User: The target is a glutaredoxin domain-containing protein from Pentapetalae.

Target sequence: MERISEMVSDNPVVIFSKSSCWVSHSIKSLLYGLGANLTVYDLDLITGGYEIEQALRPLGHSPTVPAVFIGGDFAGGAKEIVTLHVNGSLISKL

Starting antibody Fv, numbered sequentially along each chain: VH: EVQLQQSGVELVRAGSSVKMSCKASGYSFTYSFSNWVKQRPGQGLEWIGYNPLEEGVTTYNEKFKGKTTLTVDKSSNTAYMQLRSLTSEDSAVYFCARVVFIPRRNDEDYWGQGTTLTVSS VL: DIQMTQIPSSLSASLGDRVSISCRASQDTGFFHNWYQQKPDGTIKLLIYFNILNHSGVPSRFSGSGSGTDYSLTISNLEQEDIATYFCQQLYEDPSTFGGGTKLEIK

Model: All structures and effects on binding here are a model's informed guesses, not measurements.

User: What happens with heavy-chain Y31D, F33A and V57K plus light-chain Y92N?

Model: Heavy-chain Y31 packs against target K28, S29, Y32 and V40, F33 against W22 and H25, and V57 against S20; light-chain Y92 meets target P63 and K79. The mutant is predicted to bind more weakly than the starting design, our reference. The pose shifts and the new residues make glancing contacts at most, so losing three aromatic rings probably costs packing.

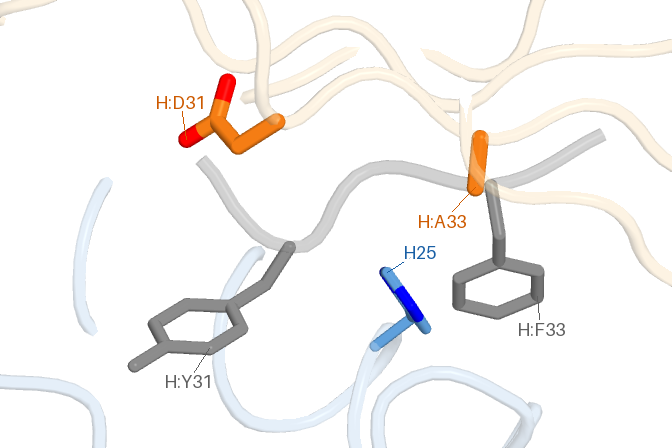
Heavy-chain Y31D and F33A near target H25, with old side chains gray, new ones orange and target residues blue. Here and below, any dashes link polar atoms that lie close in one sampled model; the text counts only contacts that most of the models share.

User: And heavy-chain S32F with light-chain G30D?

Model: Heavy-chain S32 has no steady contact, and light-chain G30 grazes target K79. Predicted binding is weaker. Light-chain D30 forms a salt bridge with K79, but the pose moves and heavy-chain T30 loses target Y32, which may outweigh it.

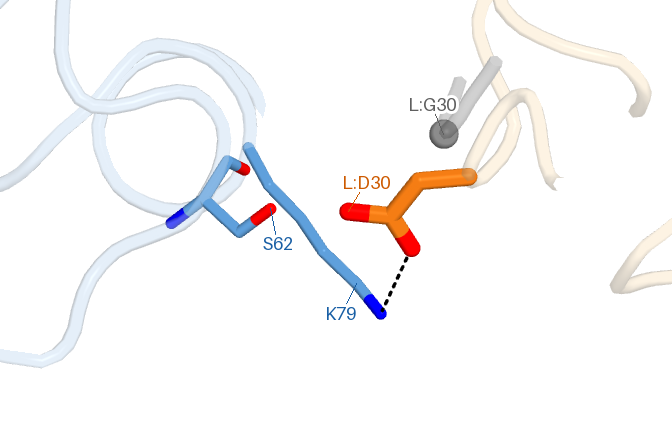
Light-chain G30D with target S62 and K79.

User: What about heavy-chain F101H and light-chain L53I?

Model: F101, in CDR-H3, lies against target L30, G33, L34 and H85; L53 touches target V86. This pair is predicted to bind more weakly. Heavy-chain H101 packs only against target Y32, and light-chain I53 moves to target H85. Polar histidine may suit the leucine patch poorly.

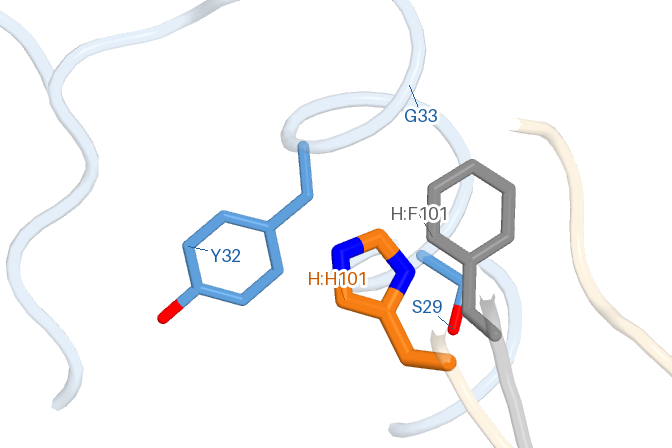
Heavy-chain F101H with target S29, Y32 and G33.

User: Heavy-chain N35M, P52N and P103Q with light-chain F32K?

Model: The heavy-chain residues touch target W22, H25 and G33 respectively, while light-chain F32 nestles among target V23, I27, A78 and V82. The mutant is predicted to bind much more weakly, and no reliable pose emerges. A charge in that hydrophobic pocket is a plausible cause, though only one of four.

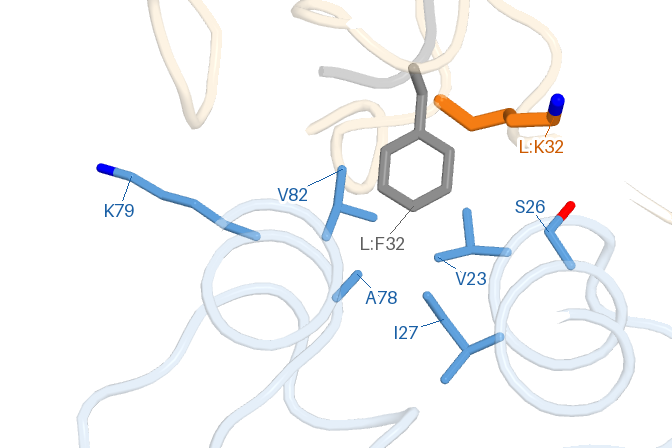
Light-chain F32K with target V23, I27, A78 and V82.

User: How about heavy-chain Y31K, F33S and Y50W?

Model: Y31 lies along the target helix carrying Y32, while F33 and Y50 both contact target W22 and H25, Y50 also hydrogen-bonding to the W22 backbone. Predicted binding is about unchanged, so the reference stays. K31 hydrogen-bonds to target Y32, S33 to H25, and W50 spreads over S19 through W22 and H25, perhaps offsetting the lost packing.

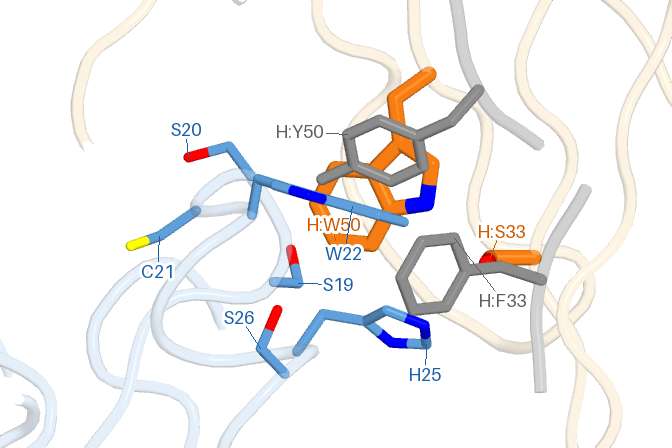
Heavy-chain Y50W and F33S with target S19 through W22 and H25.

User: Heavy-chain Y31D and P103G with light-chain F31I and L53I?

Model: Heavy-chain Y31 lies along that helix and P103 against target G33; light-chain F31 covers target V82, T83 and V86, and L53 touches V86. These are predicted to weaken binding. In a shifted pose, both heavy-chain positions lose contact, light-chain I31 keeps only V82, and I53 retains V86. The smaller side chains probably cover too little.

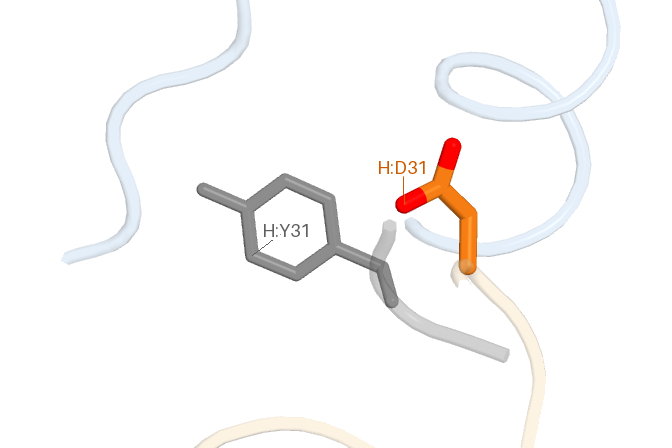
Heavy-chain Y31D, with no target residue close enough to draw.

User: What of heavy-chain V100W and I102K with light-chain N54L and S96L?

Model: None of the original residues steadily touches the target. The mutant is predicted to bind more tightly and becomes the reference. Light-chain L96 now packs against target W22, heavy-chain K102 brushes target G33, and the other two still make no steady contact. Extra hydrophobic cover for W22 is a likely contributor, although no edit is isolated.

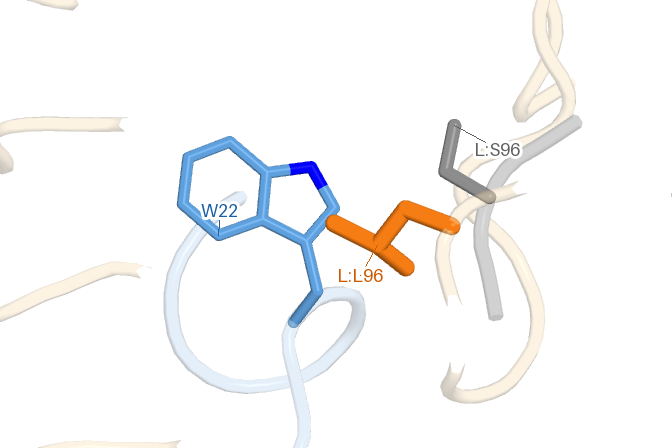
Light-chain S96L with target W22.

User: From there, heavy-chain F101S and light-chain L91F?

Model: F101 now rests on target S29 and L30, and L91 on W22. The prediction is weaker binding. Heavy-chain S101 hydrogen-bonds to S29 and touches target Y32 but leaves L30. Light-chain F91 adds target S26, while light-chain D28 loses its salt bridge to target K79. The new contacts apparently cannot replace those lost.

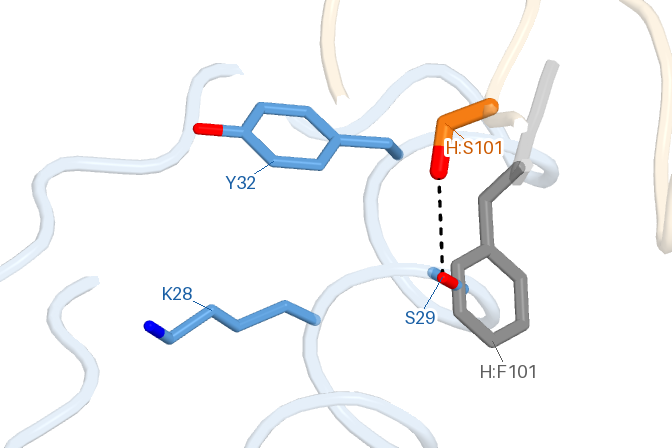
Heavy-chain F101S with target K28, S29 and Y32.

User: Heavy-chain Y31W with light-chain G30R and F32Y?

Model: Heavy-chain Y31 touches target Y32, light-chain G30 skims target K79, and F32 fills the pocket by target V23. This mutant is predicted to bind far more weakly, with no trustworthy pose. The pocket may reject a hydroxyl, or the arginine may repel K79.

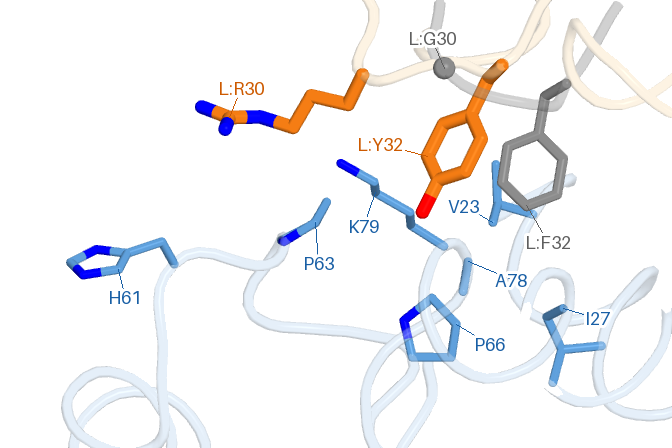
Light-chain F32Y and G30R with target V23, I27, A78 and K79.

User: Heavy-chain Y31D and F101G with light-chain I52V and L91I?

Model: In order, they contact target Y32, S29 and L30, V86, and W22. Binding is predicted to weaken. The light-chain replacements keep their partners, whereas the heavy-chain ones only graze the target, pointing to the missing rings as the likelier cause.

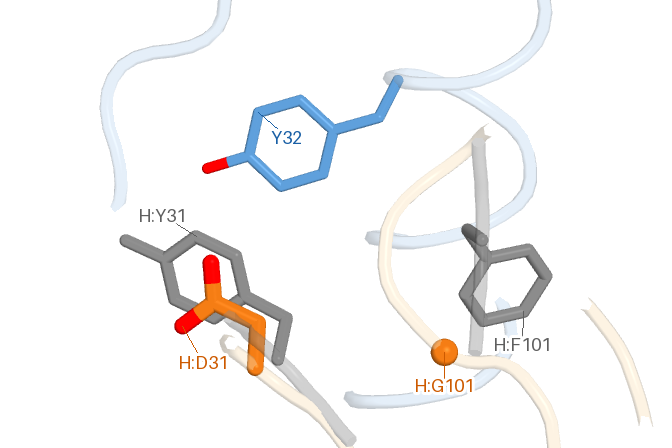
Heavy-chain Y31D and F101G with target Y32.

User: What about heavy-chain E55K and V99F with light-chain L53I?

Model: E55 has no steady contact, V99 touches target W22, and L53 touches target V86. The mutant is predicted to bind more tightly, so it is the new reference. Heavy-chain K55 forms a salt bridge with target D42 and packs against L45, and F99 brings a ring to W22; either could help. Light-chain I53 only brushes target H85.

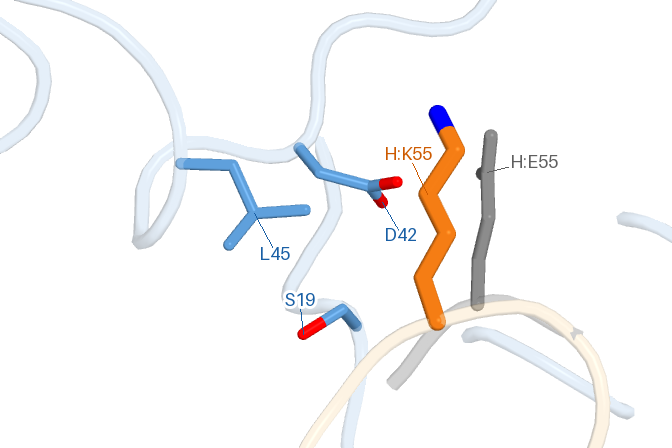
Heavy-chain E55K with target S19, D42 and L45.

User: Heavy-chain R104P with light-chain G30S, F50W and Y92G?

Model: Heavy-chain R104 touches target G33. Light-chain G30 grazes target K79, F50 covers L30, V82 and H85, and Y92 packs against P63 and K79 while hydrogen-bonding to the S62 backbone. Weaker binding is predicted. The pose shifts, heavy-chain P104 loses contact, light-chain W50 trades H85 for S26, and S30 and G92 only skim the target. Losing the tyrosine's grip may matter, as may the broken salt bridge to target D42.

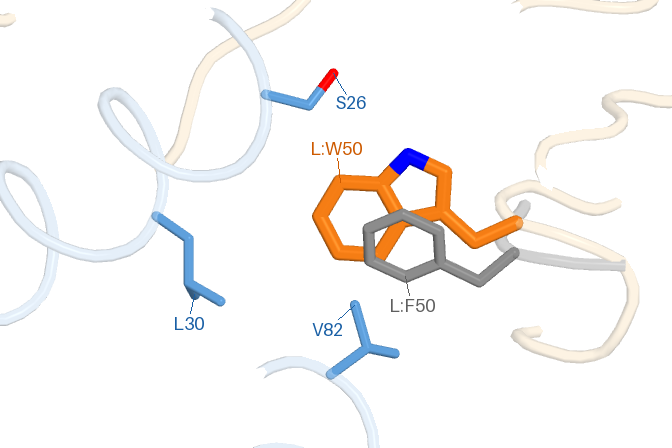
Light-chain F50W with target S26, L30 and V82.

User: Heavy-chain F101V with light-chain F32Y and Y92R?

Model: Heavy-chain F101 now just brushes target W22, S26 and S29. Light-chain F32 contacts target V23, A78 and V82, and Y92 holds S62, P63 and K79. The mutant is predicted to bind much more weakly. In a shifted pose, heavy-chain V101 makes little contact, light-chain Y32 swaps V82 for P63, and R92 keeps only P63. Again, the hydroxyl may fit the pocket badly.

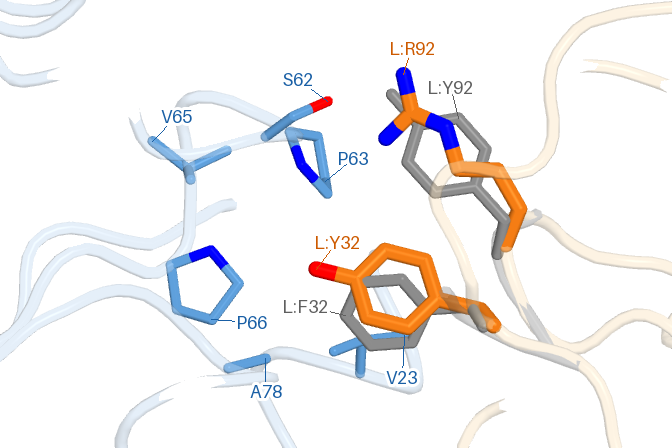
Light-chain F32Y and Y92R with target V23, S62, P63 and A78.

User: Heavy-chain Y31V, S32P and Y50Q with light-chain F32M?

Model: Heavy-chain Y31 packs and hydrogen-bonds with target Y32, S32 grazes target H25, and Y50 contacts W22 and the S20 backbone. Light-chain F32 occupies its pocket. Predicted binding is far weaker, without a dependable pose. Every replacement of light-chain F32 accompanies a large predicted loss, suggesting that shape matters alongside hydrophobicity, though it never changes alone.

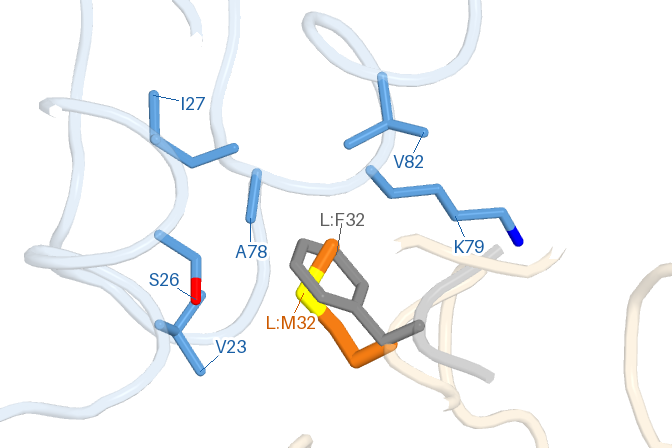
Light-chain F32M with target V23, I27, A78 and V82.

User: And heavy-chain F33T with E108F?

Model: F33 packs against target S20, W22 and H25; E108 has no steady contact. This mutant is predicted to bind more tightly and takes over as the reference. T33 keeps H25, F108 reaches W22, and heavy-chain Y31 regains target K28 and S29, although the D42 salt bridge disappears. Covering W22 from CDR-H3 may let the binder settle better along the helix.

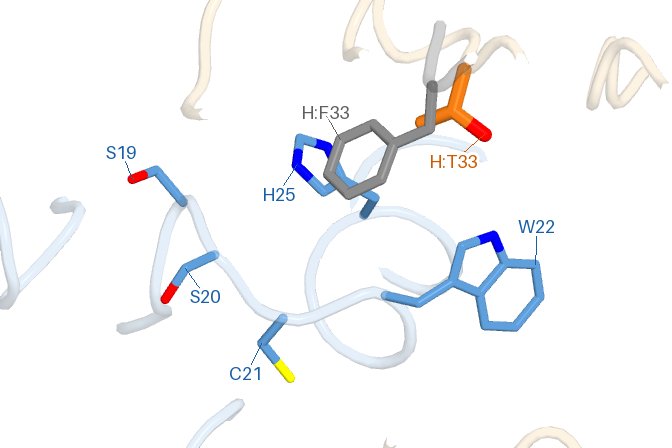
Heavy-chain F33T with target S20, W22 and H25.

User: Heavy-chain Y31V with light-chain L91W?

Model: Y31 spans target K28, S29, Y32 and L38, and L91 touches W22. The pair is predicted to bind more weakly. Light-chain W91 keeps W22 and adds target S26, but heavy-chain V31 merely grazes target H25, probably too short to replace the tyrosine.

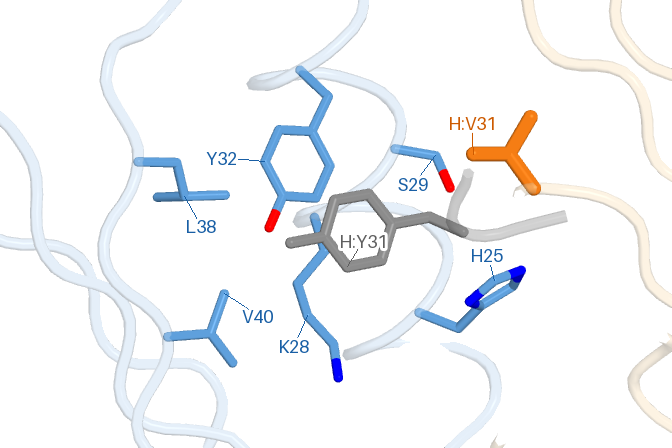
Heavy-chain Y31V with target H25, K28, S29, Y32 and L38.

User: Which design is best overall, and what does this target want?

Model: The best carries heavy-chain F33T, E55K, V99F, V100W, I102K and E108F with light-chain L53I, N54L and S96L. It is predicted to bind much more tightly than the start, with a confidently modelled interface.

Its sequence: VH: EVQLQQSGVELVRAGSSVKMSCKASGYSFTYSTSNWVKQRPGQGLEWIGYNPLEKGVTTYNEKFKGKTTLTVDKSSNTAYMQLRSLTSEDSAVYFCARFWFKPRRNDFDYWGQGTTLTVSS VL: DIQMTQIPSSLSASLGDRVSISCRASQDTGFFHNWYQQKPDGTIKLLIYFNIILHSGVPSRFSGSGSGTDYSLTISNLEQEDIATYFCQQLYEDPLTFGGGTKLEIK

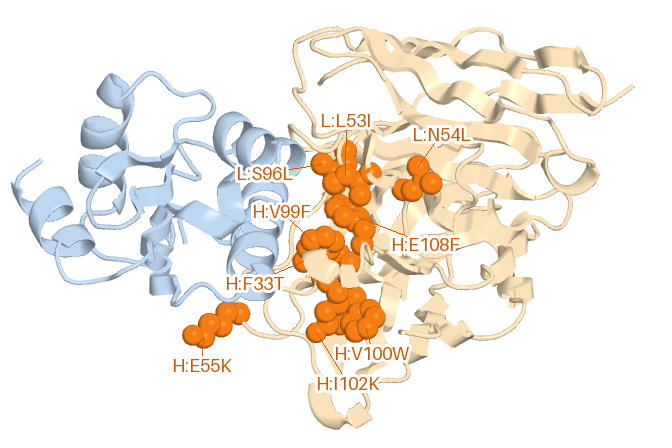
The final complex, with the target pale blue, the binder pale orange and side chains that differ from the start as orange spheres.

The predictions favor surrounding target W22 with hydrophobic side chains: heavy-chain Y50, F99 and F108, and light-chain L91 and L96. Along the neighboring helix, they favor heavy-chain Y31 against target K28, S29 and Y32, and F101 and P103 by target L30. Heavy-chain position 33 can be small and polar beside target H25.

On the light chain, they favor F32 in the pocket of target V23, A78 and V82, with F31 and F50 also covering V82, Y92 against target P63, and D28 pairing with target K79.

Since the edits come in groups, individual credit is uncertain. Still, the predictions argue against replacing light-chain F32, L91 or Y92, putting aspartate or valine at heavy-chain position 31, or giving heavy-chain position 101 a small or polar side chain.